Student: A phenylalanine on the target sits against both the first and third helices of this 71-residue minibinder. The target is a STAS domain-containing protein from Bacillota, possibly just one domain of it.

Target sequence: MPVVRSGDTLVFTGSLTVEDAGEVKQKLQELKGATEPRLDLSGLERFDFSIAQLLLAFVREVKLIGFIPPSDTRLSNILRFLGVC

Starting binder: DEEEEEALFREVVRLLLEIAEALATGDPSFDAKLDRFVELVEGQSPAFKRRVRRINEEVFERIERRIEERQ

Here is the predicted structure of the unmutated complex.
Amino acid sequence: MPVVRSGDTLVFTGSLTVEDAGEVKQKLQELKGATEPRLDLSGLERFDFSIAQLLLAFVREVKLIGFIPPSDTRLSNILRFLGVC
Amino acid sequence: DEEEEEALFREVVRLLLEIAEALATGDPSFDAKLDRFVELVEGQSPAFKRRVRRINEEVFERIERRIEERQ
């Protein structure tokens, strides 16, 4: 539920932590096959370092067509600092 | 059993630090280490996962302070 694929967009909502890492990894792996992969993190309210590492590994490997950062500036700044966006 | 779980926790924390170092240095083993980390944690109890989450929260607090210092 917190990670839902809609077409070529993977939508992140709510809270995602290391407890969700297996599902997040699987969904990201499946998105690698998309023609125009997109990530929508606008609904992401909380994440931890493990989720950030999964996102970073993905964006280093896959050229995204679109990326919507978390609405919370604190969270988007962390991702920008790490190089996710 | 408790000794086994504690040893695994130390290994998971060590791996998390190795992943961070691999990321910072551009080490090509980053993806493999991250895959192993997920594999090791996936099969563990909710309590174990919460322990790992607490470590990750400490990492985020550290990162936030670094961002504030640069501003």
């Amino acid at each position: 539920m917190p990670v839902v694929r809609s077409g070529d967009t993977l939508v992140f909502t709510g809270s995602l932590t290391v407890e969700d890492a297996g599902e997040v990894k699987q969904k990201l792996q499946e998105l690698k096959g998309a023609t125009e992969p997109r990530l929508d993190l606008s609904g992401l309210e909380r994440f931890d370092f493990s989720i950030a590492q999964l996102l970073l590994a993905f964006v280093r490997e896959v050229k995204l067509i679109g990326f919507i950062p978390p609405s919370d500036t604190r969270l988007s700044n962390i991702l920008r600092f790490l190089g996710v966006c | 059993d408790e000794e086994e779980e504690e040893a695994l926790f130390r290994e998971v924390v060590r791996l998390l630090l190795e992943i961070a170092e691999a990321l910072a240095t551009g080490d090509p083993s980053f993806d493999a280490k991250l895959d192993r980390f997920v594999e090791l944690v996936e099969g563990q109890s909710p309590a174990f996962k919460r322990r790992v989450r607490r470590i990750n929260e400490e990492v985020f607090e550290r990162i936030e302070r670094r961002i504030e210092e640069r501003q």

What surrounds that ring?

Tutor: That is the target's Phe49. Its Phe47, Ile78 and Phe81 extend the nonpolar surface along binder helix 3, while its Val18, Ala21, Lys25 and Leu54 face helix 2. All the structures and outcomes we discuss are computed, with none measured in a laboratory.

Student: The first trial is Phe60→Leu, in binder helix 3. The phenylalanine touches the target's Phe47, Asp48, Phe49, Ala52 and Ile78. What happens?

Tutor: It brings a large predicted gain and becomes the working design. Leucine keeps Phe47, Asp48 and Phe49 but gives up Ala52 and Ile78. A smaller nonpolar side chain probably fits this spot more comfortably, despite reaching less of it.

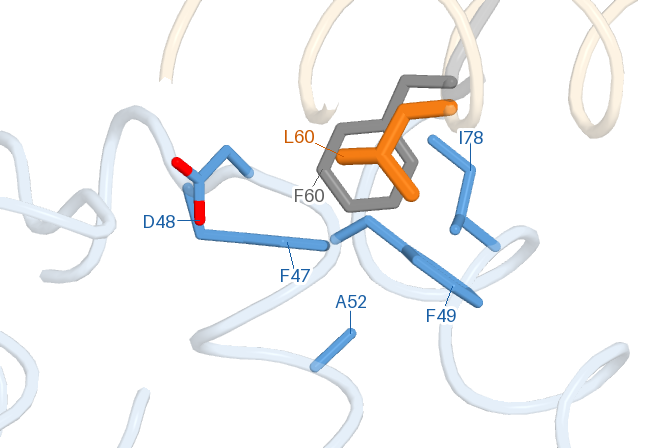
Phe60→Leu by the target's Phe47, Asp48 and Phe49, with the old side chain gray, the new one orange and target residues blue. In every panel, a dashed line is a polar contact in that particular model; the discussion ignores those that don't recur across predictions.

Student: What about Phe30→Met + Phe37→Tyr + Ile63→Pro? In helix 2, Phe30 touches the target's Ala57, and Phe37 its Val18 and Ser50. In helix 3, Ile63 meets its Phe49 and Phe81.

Tutor: That scores far below the working design, and no reliable binding arrangement emerges. Proline disrupts helices, making it my suspect, though the edits are not separated.

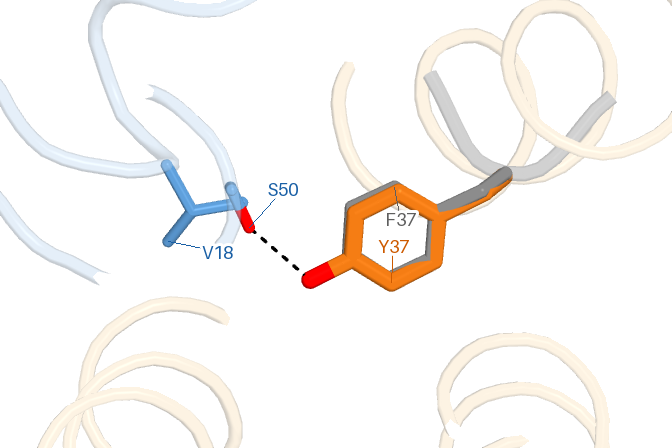
Phe37→Tyr beside the target's Val18 and Ser50.

Student: Next is Val41→Ala + Lys49→Arg + Arg53→Glu. Val41 grazes the target's Val18, and Lys49 rests on its Glu19. Arg53 lies over Thr17 and Val18 and forms a salt bridge with Glu19, though near the target's like-charged Arg46.

Tutor: The predicted loss is large, and the binder's placement becomes uncertain. Glutamate at 53 would turn attraction to Glu19 into repulsion, which may contribute.

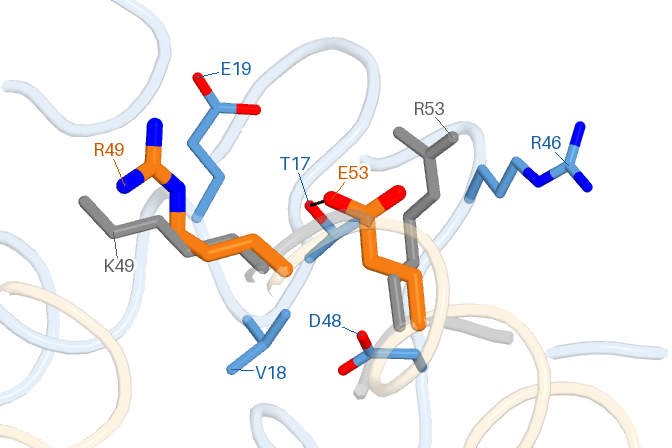
Arg53→Glu and Lys49→Arg near the target's Thr17, Val18 and Glu19.

Student: And Leu34→Ile + Glu42→Lys + Leu60→Tyr? Leu34 sits against the target's Gln53 and Leu54, Glu42 brushes its Gly22, and Leu60 meets its Phe47, Asp48 and Phe49.

Tutor: It comes out far behind in the prediction. Ile34 trades Gln53 for Lys25, Lys42 has no lasting partner, and Tyr60 trades Phe49 for Ile78. A ring at 60 may again be too bulky, but the other edits could share the blame.

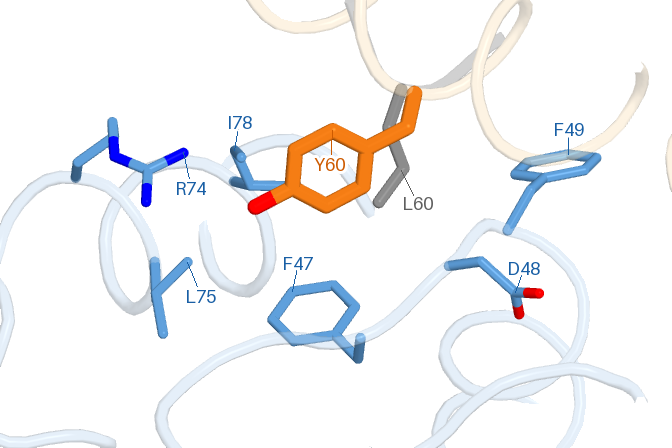
Leu60→Tyr among the target's Phe47, Asp48, Phe49 and Ile78.

Student: How does Asn56→Glu + Leu60→Ala fare? Both helix 3 residues touch the target's Asp48 and Phe49, with Asn56 also reaching Ser50 and Leu60 reaching Phe47.

Tutor: The pair is predicted to destabilize the complex greatly, leaving no trustworthy pose. Glutamate would bring negative charge beside Asp48, and alanine would cover little nonpolar surface. Either could be responsible.

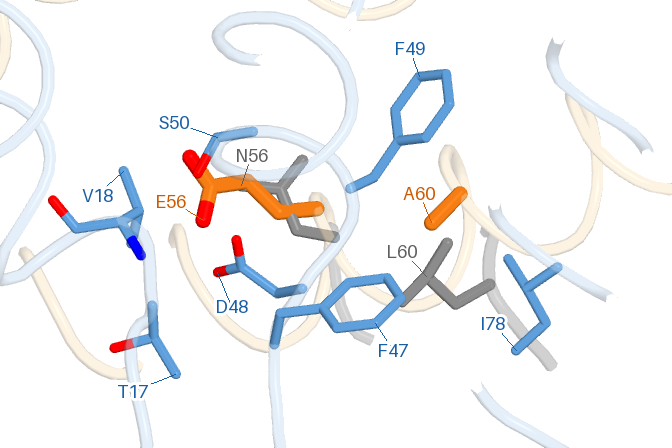
Asn56→Glu and Leu60→Ala, laid onto the earlier design's pose, near the target's Phe47, Asp48, Phe49 and Ser50.

Student: Then Val38→Phe, in helix 2, where valine nestles against the target's Ala21 and Lys25?

Tutor: The predicted effect is negative. The ring keeps Ala21 and reaches Ser50 and Leu54 but leaves Lys25, while the binder's Leu16 loses the target's Phe49. The extra bulk may shift the binder.

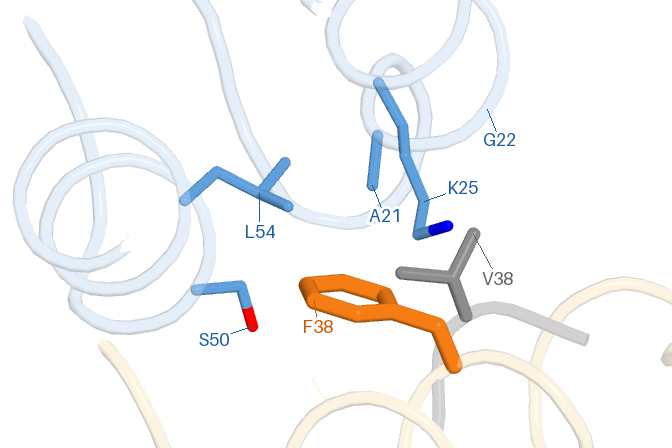
Val38→Phe near the target's Ala21, Lys25, Ser50 and Leu54.

Student: Take Ala20→Lys + Leu23→Ile + Arg70→Glu. In helix 1, Ala20 touches the target's Phe49, and Leu23 its Leu56 and Arg60, with a backbone hydrogen bond to the latter. Arg70, ending helix 3, leans on its Phe81.

Tutor: The prediction is about level, so the working design stays. Lys20 finds no stable contact, Ile23 keeps only Leu56, and Glu70 just skims Phe81. The lost contacts may matter little, unless effects cancel.

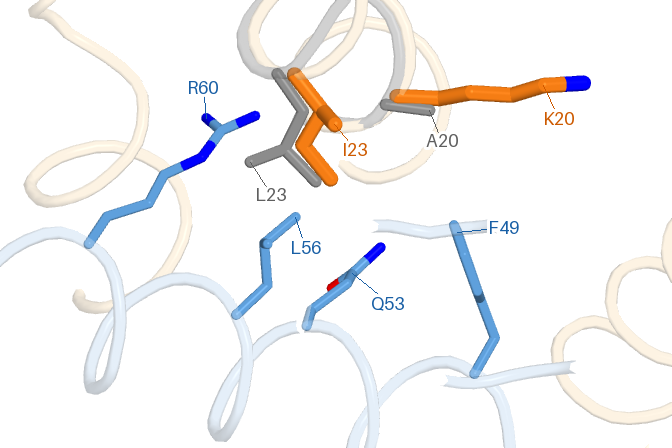
Leu23→Ile and Ala20→Lys facing the target's Phe49, Leu56 and Arg60.

Student: What of Val52→Ala + Leu60→Thr + Ile67→Gly? Along helix 3, Val52 covers the target's Val18, Leu60 its Phe47 to Phe49, and Ile67 its Ile78 and Phe81.

Tutor: That is a large predicted loss, with no dependable placement for the binder. Every edit removes nonpolar bulk, and glycine also loosens helices, so the damage may be cumulative.

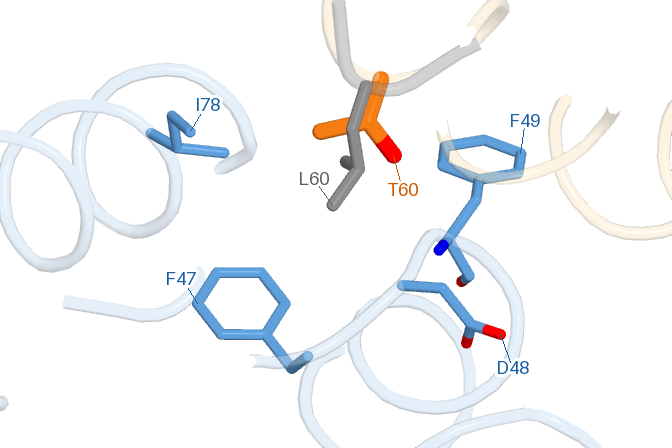
Leu60→Thr near the target's Phe47, Asp48, Phe49 and Ile78.

Student: And Phe37→Asn, replacing the ring against the target's Val18 and Ser50?

Tutor: It scores about the same and is not kept. Asn37 makes no persistent target contact, while the binder's Asn56 gains hydrogen bonds to the backbone of the target's Phe49 and Ser50. Those may compensate, or the ring may contribute little.

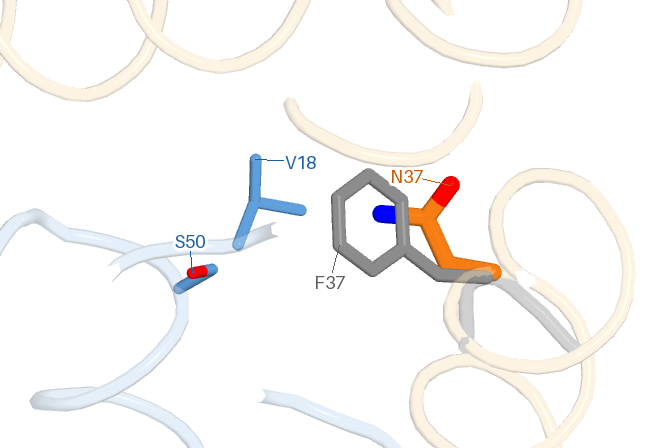
Phe37→Asn beside the target's Val18 and Ser50.

Student: Now Glu42→Tyr + Leu60→Asn. Glu42 only brushes the target's Gly22, while Leu60 lies on its Phe47, Asp48 and Phe49.

Tutor: This comes out behind in the prediction. Tyr42 settles on no target residue. Asn60 hydrogen-bonds to the backbone of Phe47 and touches Asp48, Phe49 and Ile78. That bond may not repay burying a polar amide, though Tyr42's share is unknown.

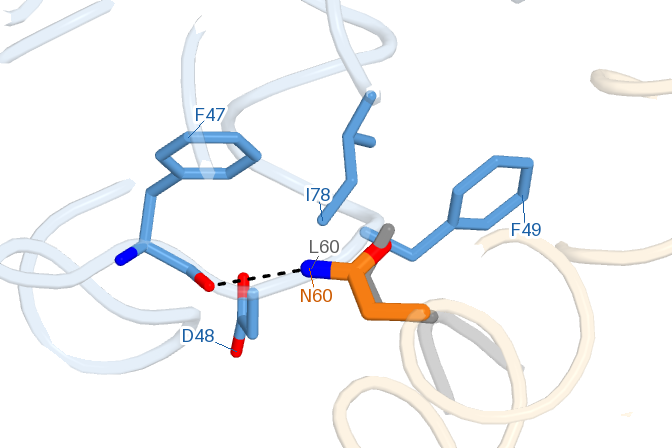
Leu60→Asn among the target's Phe47, Asp48, Phe49 and Ile78.

Student: What does Ile63→Gly do? The isoleucine spans the target's Phe49 and Phe81.

Tutor: It scores far below the working design. Glycine holds neither ring, and as this edit stands alone, position 63 clearly matters in the prediction. Lost nonpolar packing and a floppier helix are both plausible causes.

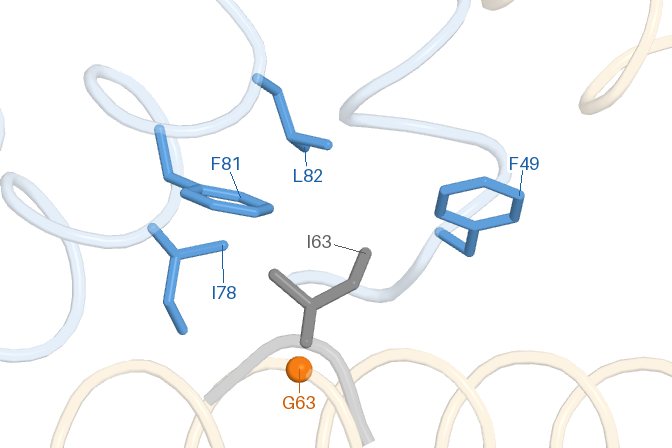
Ile63→Gly near the target's Phe49, Ile78, Phe81 and Leu82.

Student: Consider Phe30→Trp + Glu57→Asn + Ile67→Met. Phe30 rests on the target's Ala57, the binder's Glu57 forms a salt bridge with the target's Arg46, and Ile67 meets its Ile78 and Phe81.

Tutor: Together they are predicted to stabilize the complex, and all three enter the working design. Trp30 only grazes Ala57, and Asn57 gives up the salt bridge, just brushing Asp48. Met67 keeps both partners and adds Asn77, while the binder's Leu23 gains the target's Gln53 and Ala57. Methionine's flexible reach may help, but no edit can be credited individually.

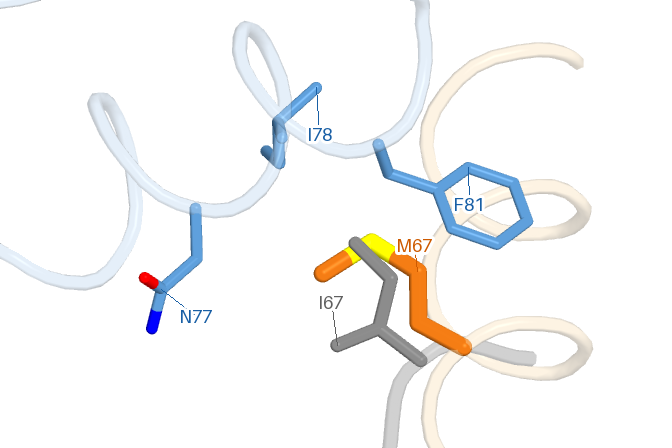
Ile67→Met against the target's Asn77, Ile78 and Phe81.

Student: Next, Ala24→Leu + Asp31→Leu + Val38→Phe. Ala24, in helix 1, skims the target's Arg60. In helix 2, Asp31 sits near its like-charged Glu61, and Val38 touches its Ala21 and Lys25.

Tutor: The result is a predicted loss. Leu24 reaches Phe81, Leu31 meets Ala57, and Phe38 again swaps Lys25 for Ser50 and Leu54. The binder's Leu23 loses the target's Gln53 and Ala57, so the added bulk may displace helix 1.

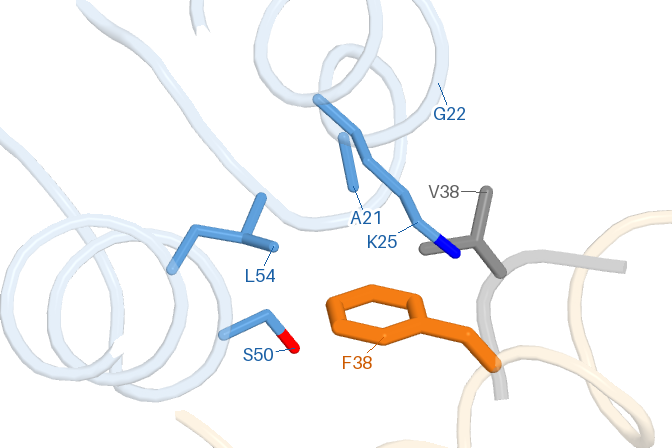
Val38→Phe by the target's Ala21, Lys25, Ser50 and Leu54.

Student: What about Asp31→Leu + Glu68→Arg? Asp31 neighbors the target's Glu61, and Glu68, in helix 3, has no regular target partner.

Tutor: It scores below the working design. Arg68 finds no partner either. Leu31 touches the target's Ala57 while the binder's Leu23 loses it, so I suspect the edit at 31.

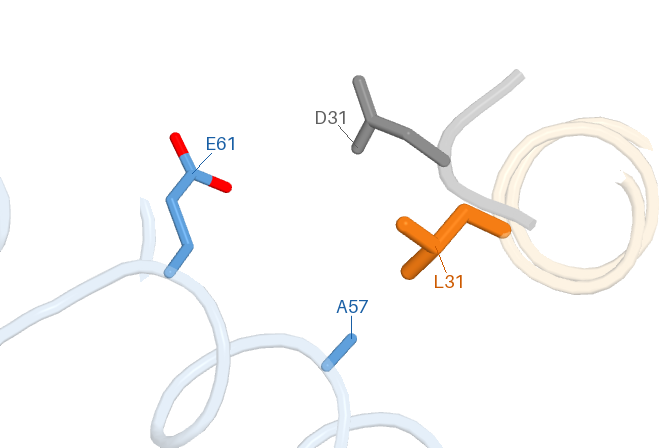
Asp31→Leu near the target's Ala57 and Glu61.

Student: And Ala20→Ser + Asp35→Glu + Arg50→Gln? Ala20 touches the target's Phe49, Asp35 forms a salt bridge with its Lys25, and Arg50 grazes its Glu19.

Tutor: The prediction hardly moves, and nothing is carried forward. Ser20 still meets Phe49, Glu35 touches Lys25 without the salt bridge, and Gln50 still grazes Glu19. That bridge appears dispensable in this combination.

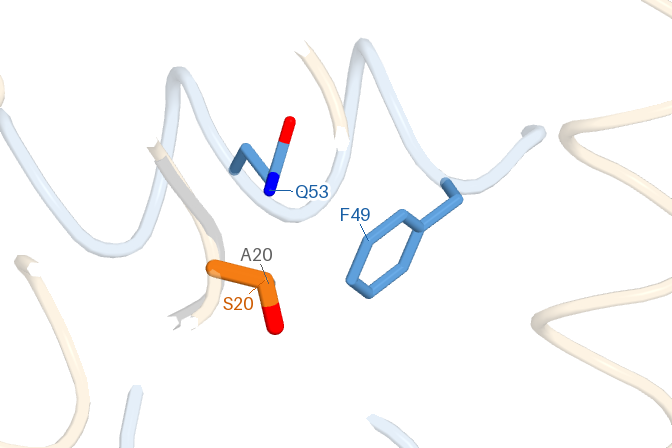
Ala20→Ser beside the target's Phe49 and Gln53.

Student: What does Asp31→Leu do alone, removing the negative charge near the target's Glu61?

Tutor: The predicted effect is negative. Leu31 contacts the target's Ala57, while the binder's Leu23 loses both that residue and its backbone hydrogen bond to Arg60. The binder's Leu16 also loses a backbone hydrogen bond to Gln53. Disturbing helix 1 seemingly costs more than removing the repulsion saves.

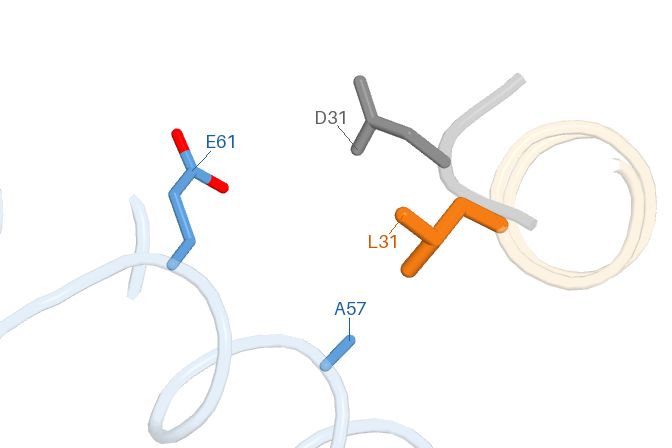
Asp31→Leu alone, by the target's Ala57 and Glu61.

Student: How about Ile19→Leu + Val59→Leu? Ile19, in helix 1, lies against the target's Gln53, and Val59, in helix 3, against its Phe49.

Tutor: The pair comes out ahead in the prediction and joins the working design. Leu19 only skims Gln53, and Leu59 stays on Phe49. The binder's Leu60 moves from Phe49 to Ile78, and its Glu42 and Asn56 gain hydrogen bonds to the backbone of the target's Gly22 and Ser50, respectively, though Asn56 loses one to Asp48. Leucine favors helices more than either old residue, which may help, but the contacts don't settle the cause.

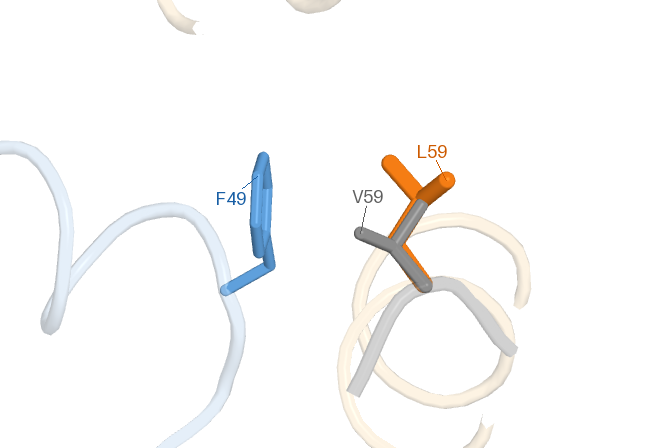
Val59→Leu against the target's Phe49.

Student: Then Leu19→Ile + Val38→Phe? Leu19 grazes the target's Gln53, and Val38 sits on its Ala21 and Lys25.

Tutor: That scores far below the working design, with no convincing pose. Phenylalanine at 38 already brings a predicted loss alone, so crowding is plausible, and restoring isoleucine at 19 may add to it.

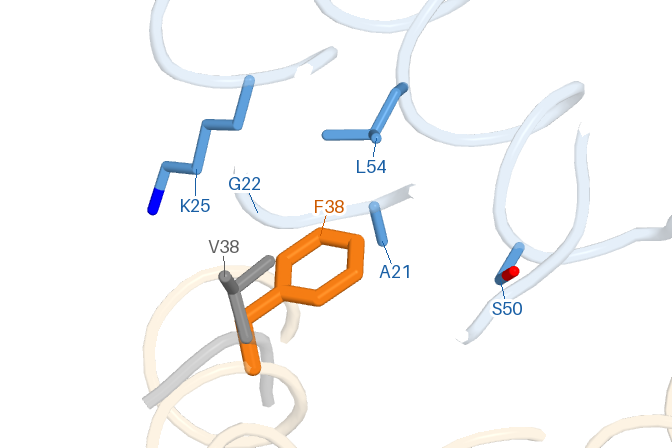
Val38→Phe near the target's Ala21, Gly22, Lys25 and Leu54.

Student: Which design is best overall?

Tutor: The one carrying Ile19→Leu + Phe30→Trp + Glu57→Asn + Val59→Leu + Phe60→Leu + Ile67→Met. It scores far above the start, and its interface is predicted with confidence.

Final binder: DEEEEEALFREVVRLLLELAEALATGDPSWDAKLDRFVELVEGQSPAFKRRVRRINNELLERIERRMEERQ

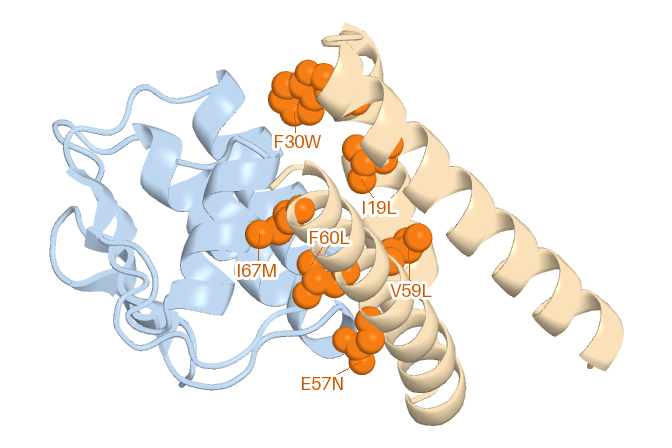
The whole final complex, with the target pale blue, the binder pale orange and side chains that differ from the start as orange spheres.

Student: So what does this target want from a binder?

Tutor: The predictions chiefly favor a nonpolar stripe along helix 3, covering the target's Phe47, Phe49, Ile78 and Phe81. Leucine beats phenylalanine at binder position 60, and 63 needs a substantial side chain such as isoleucine. Leucine at 59 and methionine at 67 fit too, though each arrives with other edits.

Around that stripe, the favored design keeps the binder's neutral Asn56 by the target's Asp48 and Ser50, Arg53 paired with Glu19, and compact Val38 against Ala21 and Lys25. Binder positions 20, 35 and 37 look more tolerant.

The predictions argue against glycine at 63, phenylalanine at 38 and leucine at 31. From combined edits only, they also caution against proline in helix 3, acids at 53 or 56, and tiny, polar or tyrosine side chains at 60. Overall, they favor side chains that fit the available space over those that simply reach more of the target.